# Designing a minibinder for an LprI family lysozyme inhibitor

The target was a lysozyme inhibitor LprI family protein from Erwiniaceae, possibly a single domain of it.

Target sequence: MPRSYLAKTRVETLFKGDSKELSQYMDALTEAQRAWLKYRENDCKLASYAADKGSDLSNANINMCTSEINEQRIKKLKLIPYH

Starting binder sequence: SKLEKLANKLQQKLNPASQGDEDLQDAQLDVLETFVEIEEDNPDFDSKKAYEEFKENVPIPELEEKMKTASPEKQEKYKSVLSEIKTLLEELKQ

Folding the sequences together gives this model.
Amino acid sequence: MPRSYLAKTRVETLFKGDSKELSQYMDALTEAQRAWLKYRENDCKLASYAADKGSDLSNANINMCTSEINEQRIKKLKLIPYH
Amino acid sequence: SKLEKLANKLQQKLNPASQGDEDLQDAQLDVLETFVEIEEDNPDFDSKKAYEEFKENVPIPELEEKMKTASPEKQEKYKSVLSEIKTLLEELKQ
């Protein structure tokens, strides 16, 4: 289970005074992050097939894909809970 | 940003070792989410502040405890992940 409390101040501000709804939001965020990580793993595996298995180019394709997906996710995470 | 590039570099190294292990996947998420938190709290990037945020939010001692009871194969994955995280921490200290 992740230990970090992403966007703590903004999320707590939105749900001030409703600890149940705050808890439900954070549980959903945790599951969304786990699902997103599995998506990134599998989507970037597809990118690896554009080059020979195990090659430096295949690894570079995975790394580029990972960075692109990370950057888009980071932008969205900076906007929670208002995205 | 400089911090976003560090996050991507570390994620590239952690991703292969984390596949199929929920504890290592959660640690990978802790690292990424900590980068986001640091950029919000540390707009002028202070590596000392970043170091403290990573130490607080990334579960190094817990991973080390889990490694002690893991299979030999799992221990090697944990060692690899822990080594990369500790290398990041040393870079932030400087």

Every structure and outcome here reflects a computer prediction of the interface, and none was measured in a laboratory.

## Helix 2 and the end of helix 1

The first candidate, Q25->Y + L29->Y, was expected to bind far less tightly than the starting design. On binder helix 2, Q25 had rested against target L37, and L29 against target Q33, R34, W36 and L37. With the tyrosines, no reliable complex emerged, perhaps because the rings needed more room.

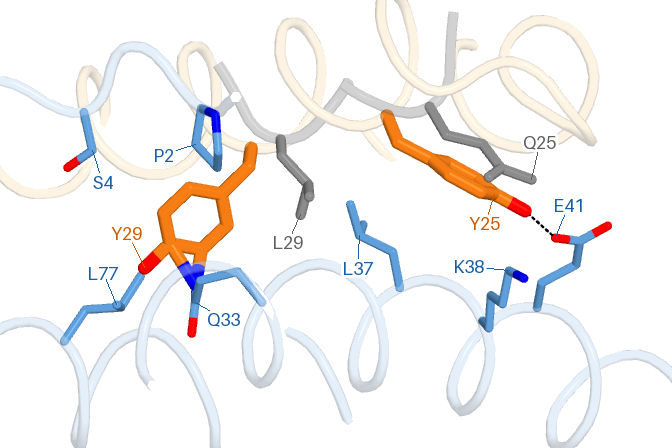
Binder Q25->Y + L29->Y near target Q33 and L37, with old side chains gray, new ones orange and target residues blue. These views use one predicted model apiece and draw its polar contacts as dashes; the description keeps to bonds found in a majority of the models.

For N15->G + T34->I, predicted affinity improved, and this candidate became the incumbent. Binder N15, on helix 1, had only grazed target R40, E41 and T66, so glycine gave up little. On helix 2, T34 had brushed target S4, whereas I34 packed against target Y5. A hydrophobic side chain suits an aromatic neighbor, although neither mutation was tested alone.

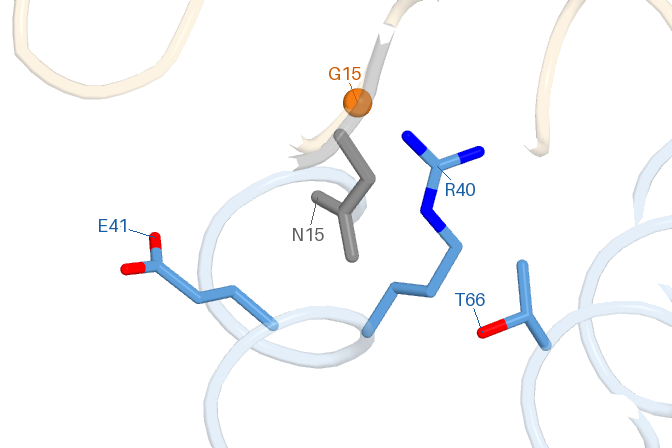
Binder N15->G beside target R40, E41 and T66.

The modelled binding of L29->F + E40->G fell far short of the incumbent's. The binder shifted, and F29 met target P2 in place of leucine's four partners, again suggesting a poor fit for a ring. Binder E40 had made only slight contact with target K78, and glycine made no lasting contact.

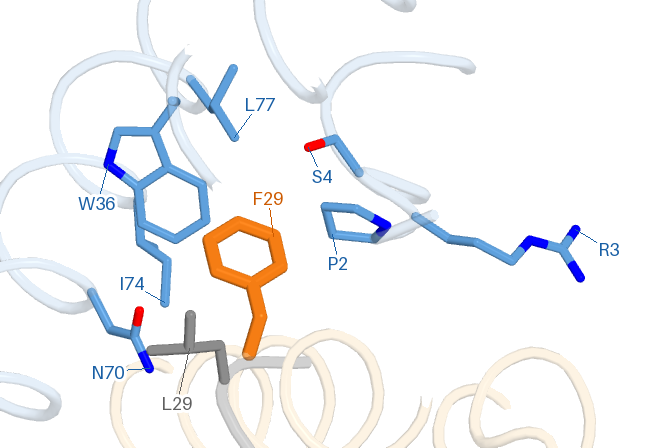
Binder L29->F amid target P2, W36 and N70, with the old binder overlaid on the new pose.

## Polar contacts along the helices

The N8->D + I34->L candidate was predicted to bind about as well as the incumbent, which stayed in place. On helix 1, D8 kept asparagine's hydrogen bonds to the side chains of target S67 and N70, though not the one to the S67 backbone. Binder L34 still lay against target Y5. Both replacements preserved size, which probably explains the tolerance.

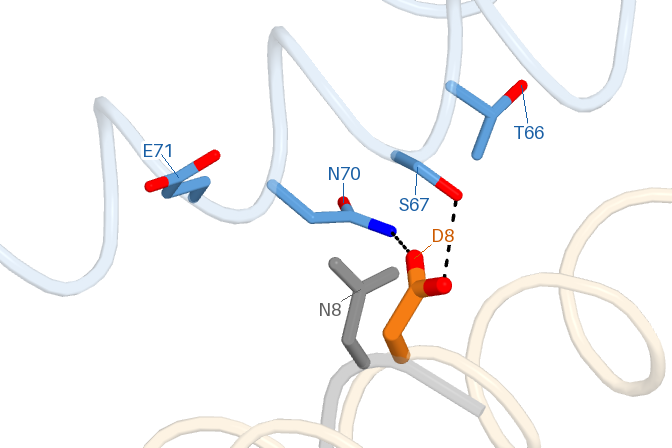
Binder N8->D beside target S67 and N70.

Computed affinity dropped sharply with Q28->W + E33->D, and no dependable pose was found. On helix 2, binder Q28 had hydrogen-bonded to target R40, and binder E33 to target S4, Q33 and the Y5 backbone. Tryptophan lacks glutamine's acceptor oxygen and aspartate has less reach than glutamate, so either could have been responsible.

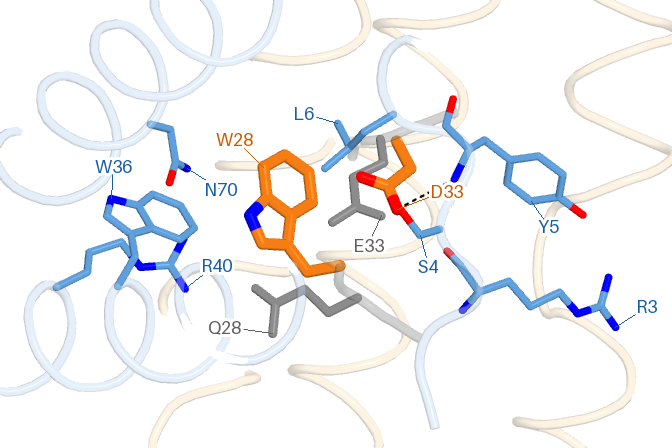
Binder Q28->W + E33->D near target S4, Y5, L6 and R40.

In the predictions, D41->W + N57->E underperformed the incumbent. Binder position 41 had no persistent target contact before or after, and E57, on helix 3, leaned on target Y5 as asparagine had. Binder E33 lost its bond to target S4, but the contacts offered no clear explanation.

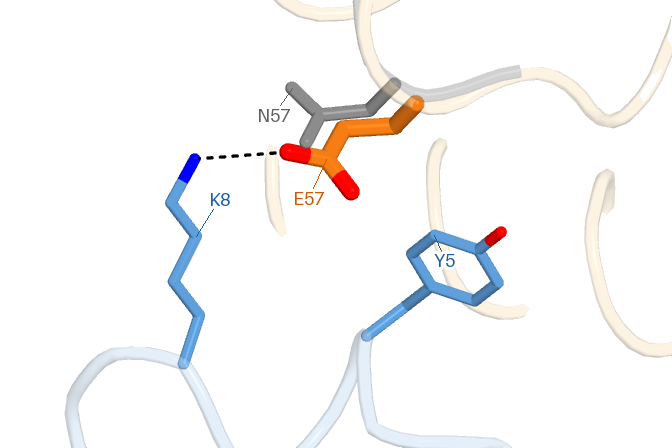
Binder N57->E beside target Y5 and K8.

The D26->Q + E33->F candidate was expected to bind much more weakly than the incumbent, and it had no trustworthy pose. Binder D26, on helix 2, had formed salt bridges with target R3 and R34, which neutral glutamine cannot do. Phenylalanine, for its part, could supply none of the side-chain hydrogen bonds of binder E33.

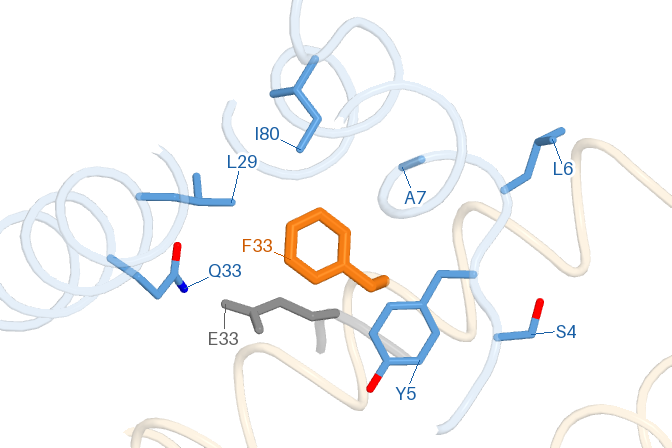
Binder E33->F among target S4, Y5, L6 and Q33.

Predicted affinity held roughly level with E4->D + D26->N, and the incumbent was retained. On helix 1, D4 kept the salt bridge to target K78 but no longer packed against it or target I74. Binder N26 traded both arginine salt bridges for a hydrogen bond to target R34. A negative charge at 26 thus appeared dispensable in this pairing.

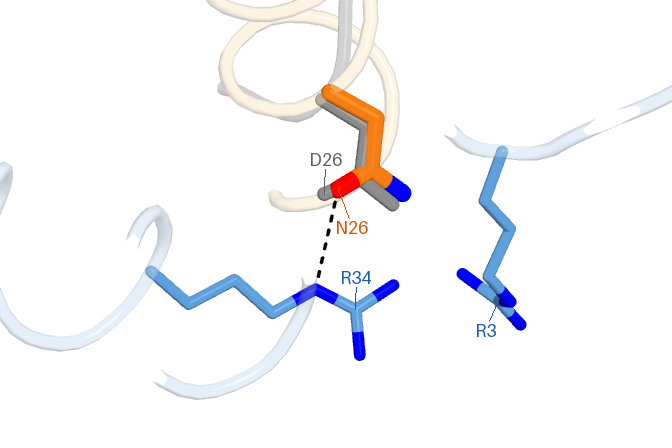
Binder D26->N near target R3 and R34.

The computed binding of Q12->D + D41->N trailed the incumbent's. Binder Q12, on helix 1, had hydrogen-bonded to the backbone of target N63 and touched T66. The shorter aspartate, which cannot donate a hydrogen bond, merely packed against N63, and binder N8 lost its bonds to target S67. Position 41 again lacked steady contact, making position 12 the likelier cause.

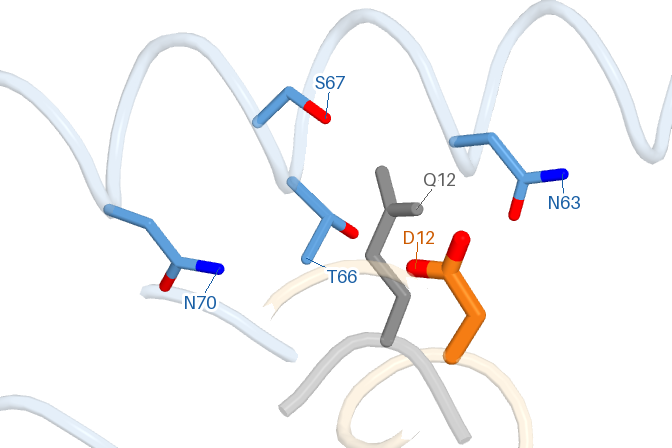
Binder Q12->D near target N63, T66 and S67.

The N8->E + D26->E candidate was predicted to bind far less tightly than the incumbent, with no credible complex. Binder N8 had engaged target S67 and N70, and binder D26 target R3 and R34. Since D8 and N26 had been tolerated, the extra length of glutamate at one or both sites was a plausible culprit.

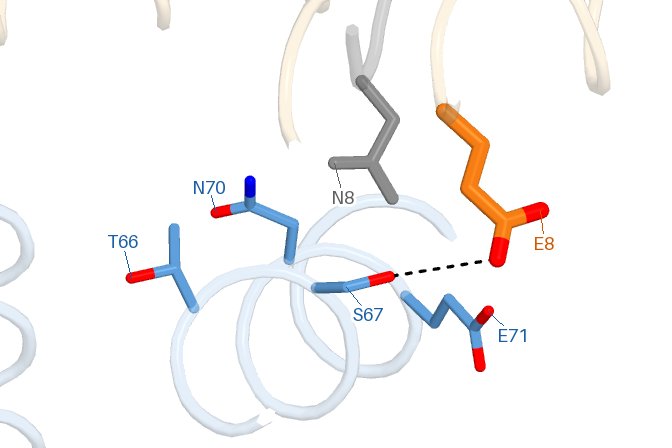
Binder N8->E beside target S67 and N70.

## The central face of helix 2

With L29->K + E40->Y, modelled affinity declined steeply and the binder's placement became uncertain. Lysine brought a positive charge to a position that had packed against target W36, L37 and the likewise positive R34, probably an unfavorable setting. Tyrosine also added bulk where binder E40 had only skimmed target K78.

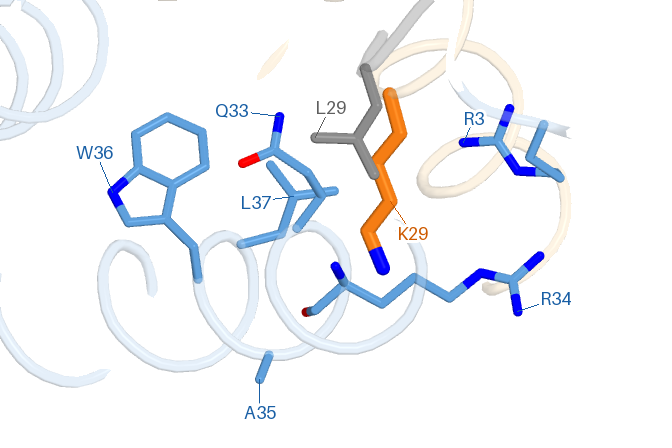
Binder L29->K near target R34, W36 and L37, with the variant overlaid on the earlier design's pose.

The predicted binding of E33->V + E40->K lagged far behind the incumbent's. Binder V33 still touched target L6 but made none of glutamate's hydrogen bonds. Binder K40 bonded to the backbone of target K78, yet sat close to the like charge of target R10. Lost polar contacts and repulsion may both have contributed.

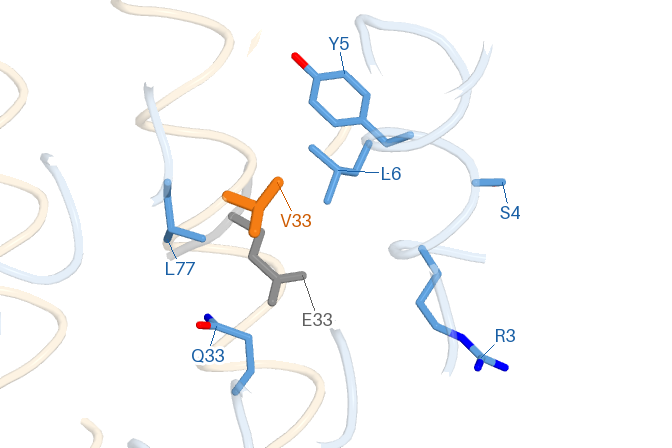
Binder E33->V near target S4, Y5, L6 and Q33.

The L29->Y + L32->Y candidate was expected to bind much less tightly than the incumbent. Binder L32 had nestled against target W36, I74 and L77. In a displaced pose, Y32 met target N70 and I74, while Y29 left target Q33 and R34 and reached N70. The rings apparently could not fit where the leucines had.

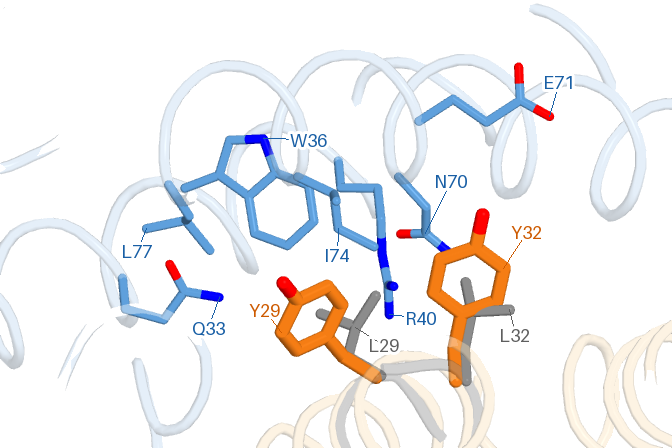
Binder L29->Y + L32->Y near target W36, N70 and I74, with the old binder overlaid on the new pose.

Computed affinity also fell heavily for L29->N + N57->T. Binder N29 hydrogen-bonded to target Q33 but lost contact with R34 and W36, and position 57 moved from target Y5 to R3. The new polar bonds seemingly did not compensate for lost packing, though the threonine may share the blame.

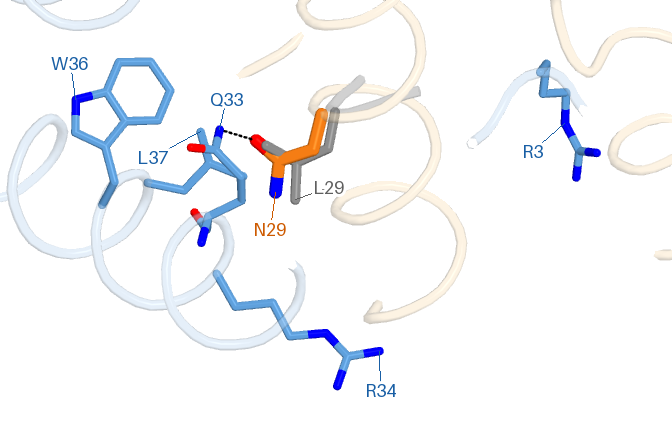
Binder L29->N near target Q33, R34, W36 and L37.

In modelled binding, L29->I + V58->A outperformed the incumbent and replaced it. Binder I29 kept target Q33, R34 and L37 and exchanged W36 for P2, while binder D26 gained contacts with target M1. In a binder loop, A58 just reached target R3, where valine had made no steady contact. Isoleucine retained leucine's size and hydrophobicity, and its different branching may have fitted better, but its effect was not isolated.

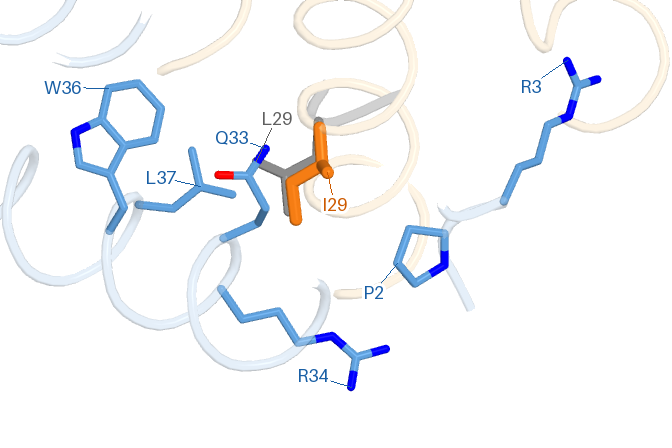
Binder L29->I among target P2, Q33, R34 and L37.

## Around target R40 and E41

The Q11->E + D30->S candidate was predicted to bind far more weakly than the new incumbent. On helix 1, E11 turned a hydrogen bond with target R40 into a salt bridge but left target N70. On helix 2, D30 had packed against target P2 and R3 and bonded to the R3 backbone, whereas serine only brushed target Y5. Loosening this hold on the target's N-terminal end may have outweighed the salt bridge.

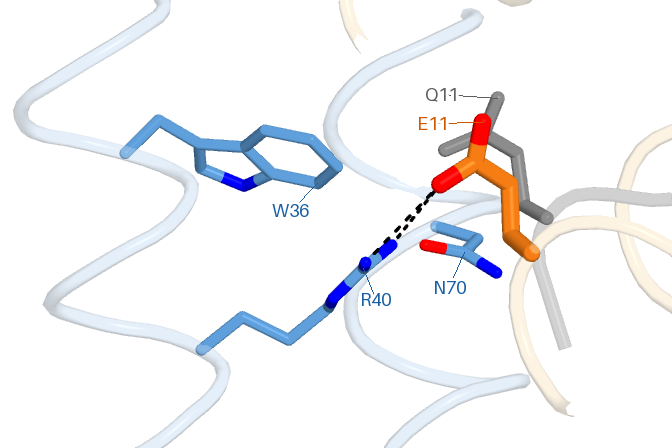
Binder Q11->E near target W36, R40 and N70.

Expected affinity declined greatly with Q19->Y + A58->Q, both in binder loops. Y19 still packed against target E41 but lost glutamine's hydrogen bond to it, and Q58 grazed target R3 as alanine had. Binder N8 also lost some contact with target S67 and N70. These modest changes did not readily explain so large a drop.

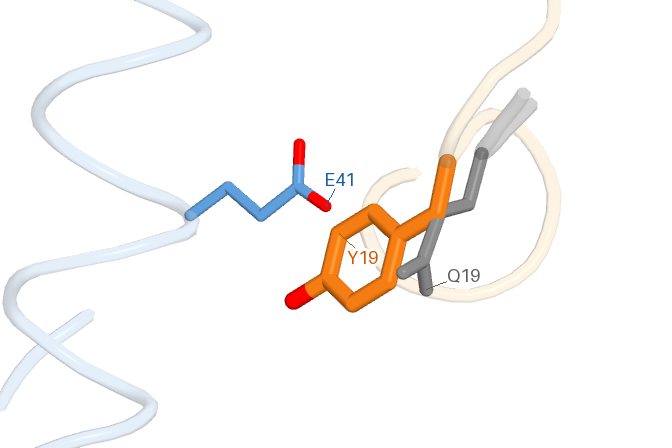
Binder Q19->Y beside target E41.

The computed binding of Q28->F + E39->G was far poorer than the incumbent's. Binder F28 packed against target W36, L37 and R40 but lost the hydrogen bond to R40. G39 gave up a salt bridge to target K78, and glycine can also destabilize a helix. The added packing evidently did not offset the losses.

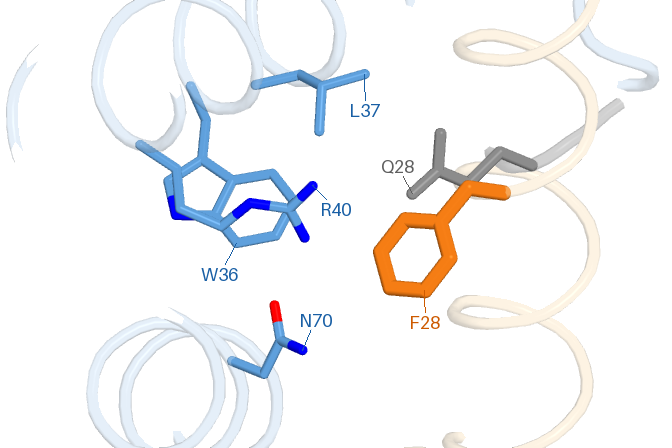
Binder Q28->F among target W36, L37 and R40.

## What the target wants from a binder

The best design carried N15->G + T34->I + L29->I + V58->A. It had a confidently modelled interface and was predicted to bind far better than the starting design.

Final binder sequence: SKLEKLANKLQQKLGPASQGDEDLQDAQIDVLEIFVEIEEDNPDFDSKKAYEEFKENAPIPELEEKMKTASPEKQEKYKSVLSEIKTLLEELKQ

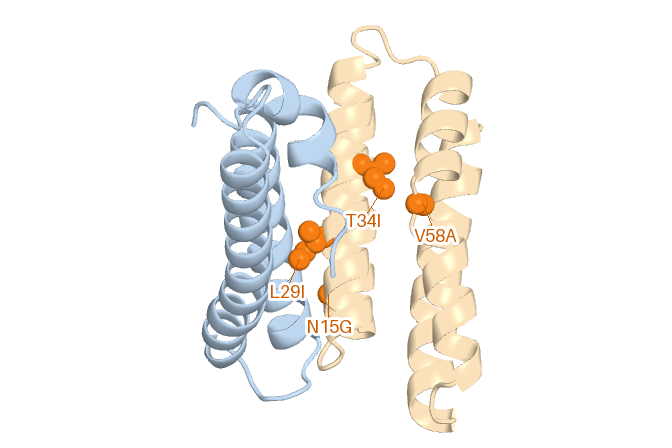
The final complex, with the target pale blue, the binder pale orange and side chains that differ from the start as orange spheres.

Because mutations came in pairs, preferences at single positions remain inferences. The predictions favored medium-sized aliphatic side chains along binder helix 2: isoleucine or leucine at 29 against target Q33, R34 and L37, leucine at 32 against target W36, I74 and L77, and isoleucine or leucine at 34 against target Y5.

Around these, they favored polar side chains of suitable reach. Binder E33 and D30 held the target's N-terminal segment, Q11 and Q28 bonded to target R40, Q12 to target N63, and Q19 to target E41. Binder positions 8 and 26 accepted the short asparagine or aspartate. Acidic residues at binder 4, 37, 39 and 40 complemented target K78 and R10.

The predictions argued against aromatic rings at binder 28, 29, 32 and 33, polar or charged residues at 29, longer side chains at 8 and 26, and lysine facing target R10. Every candidate that replaced binder E33 or Q28 was predicted to bind far worse.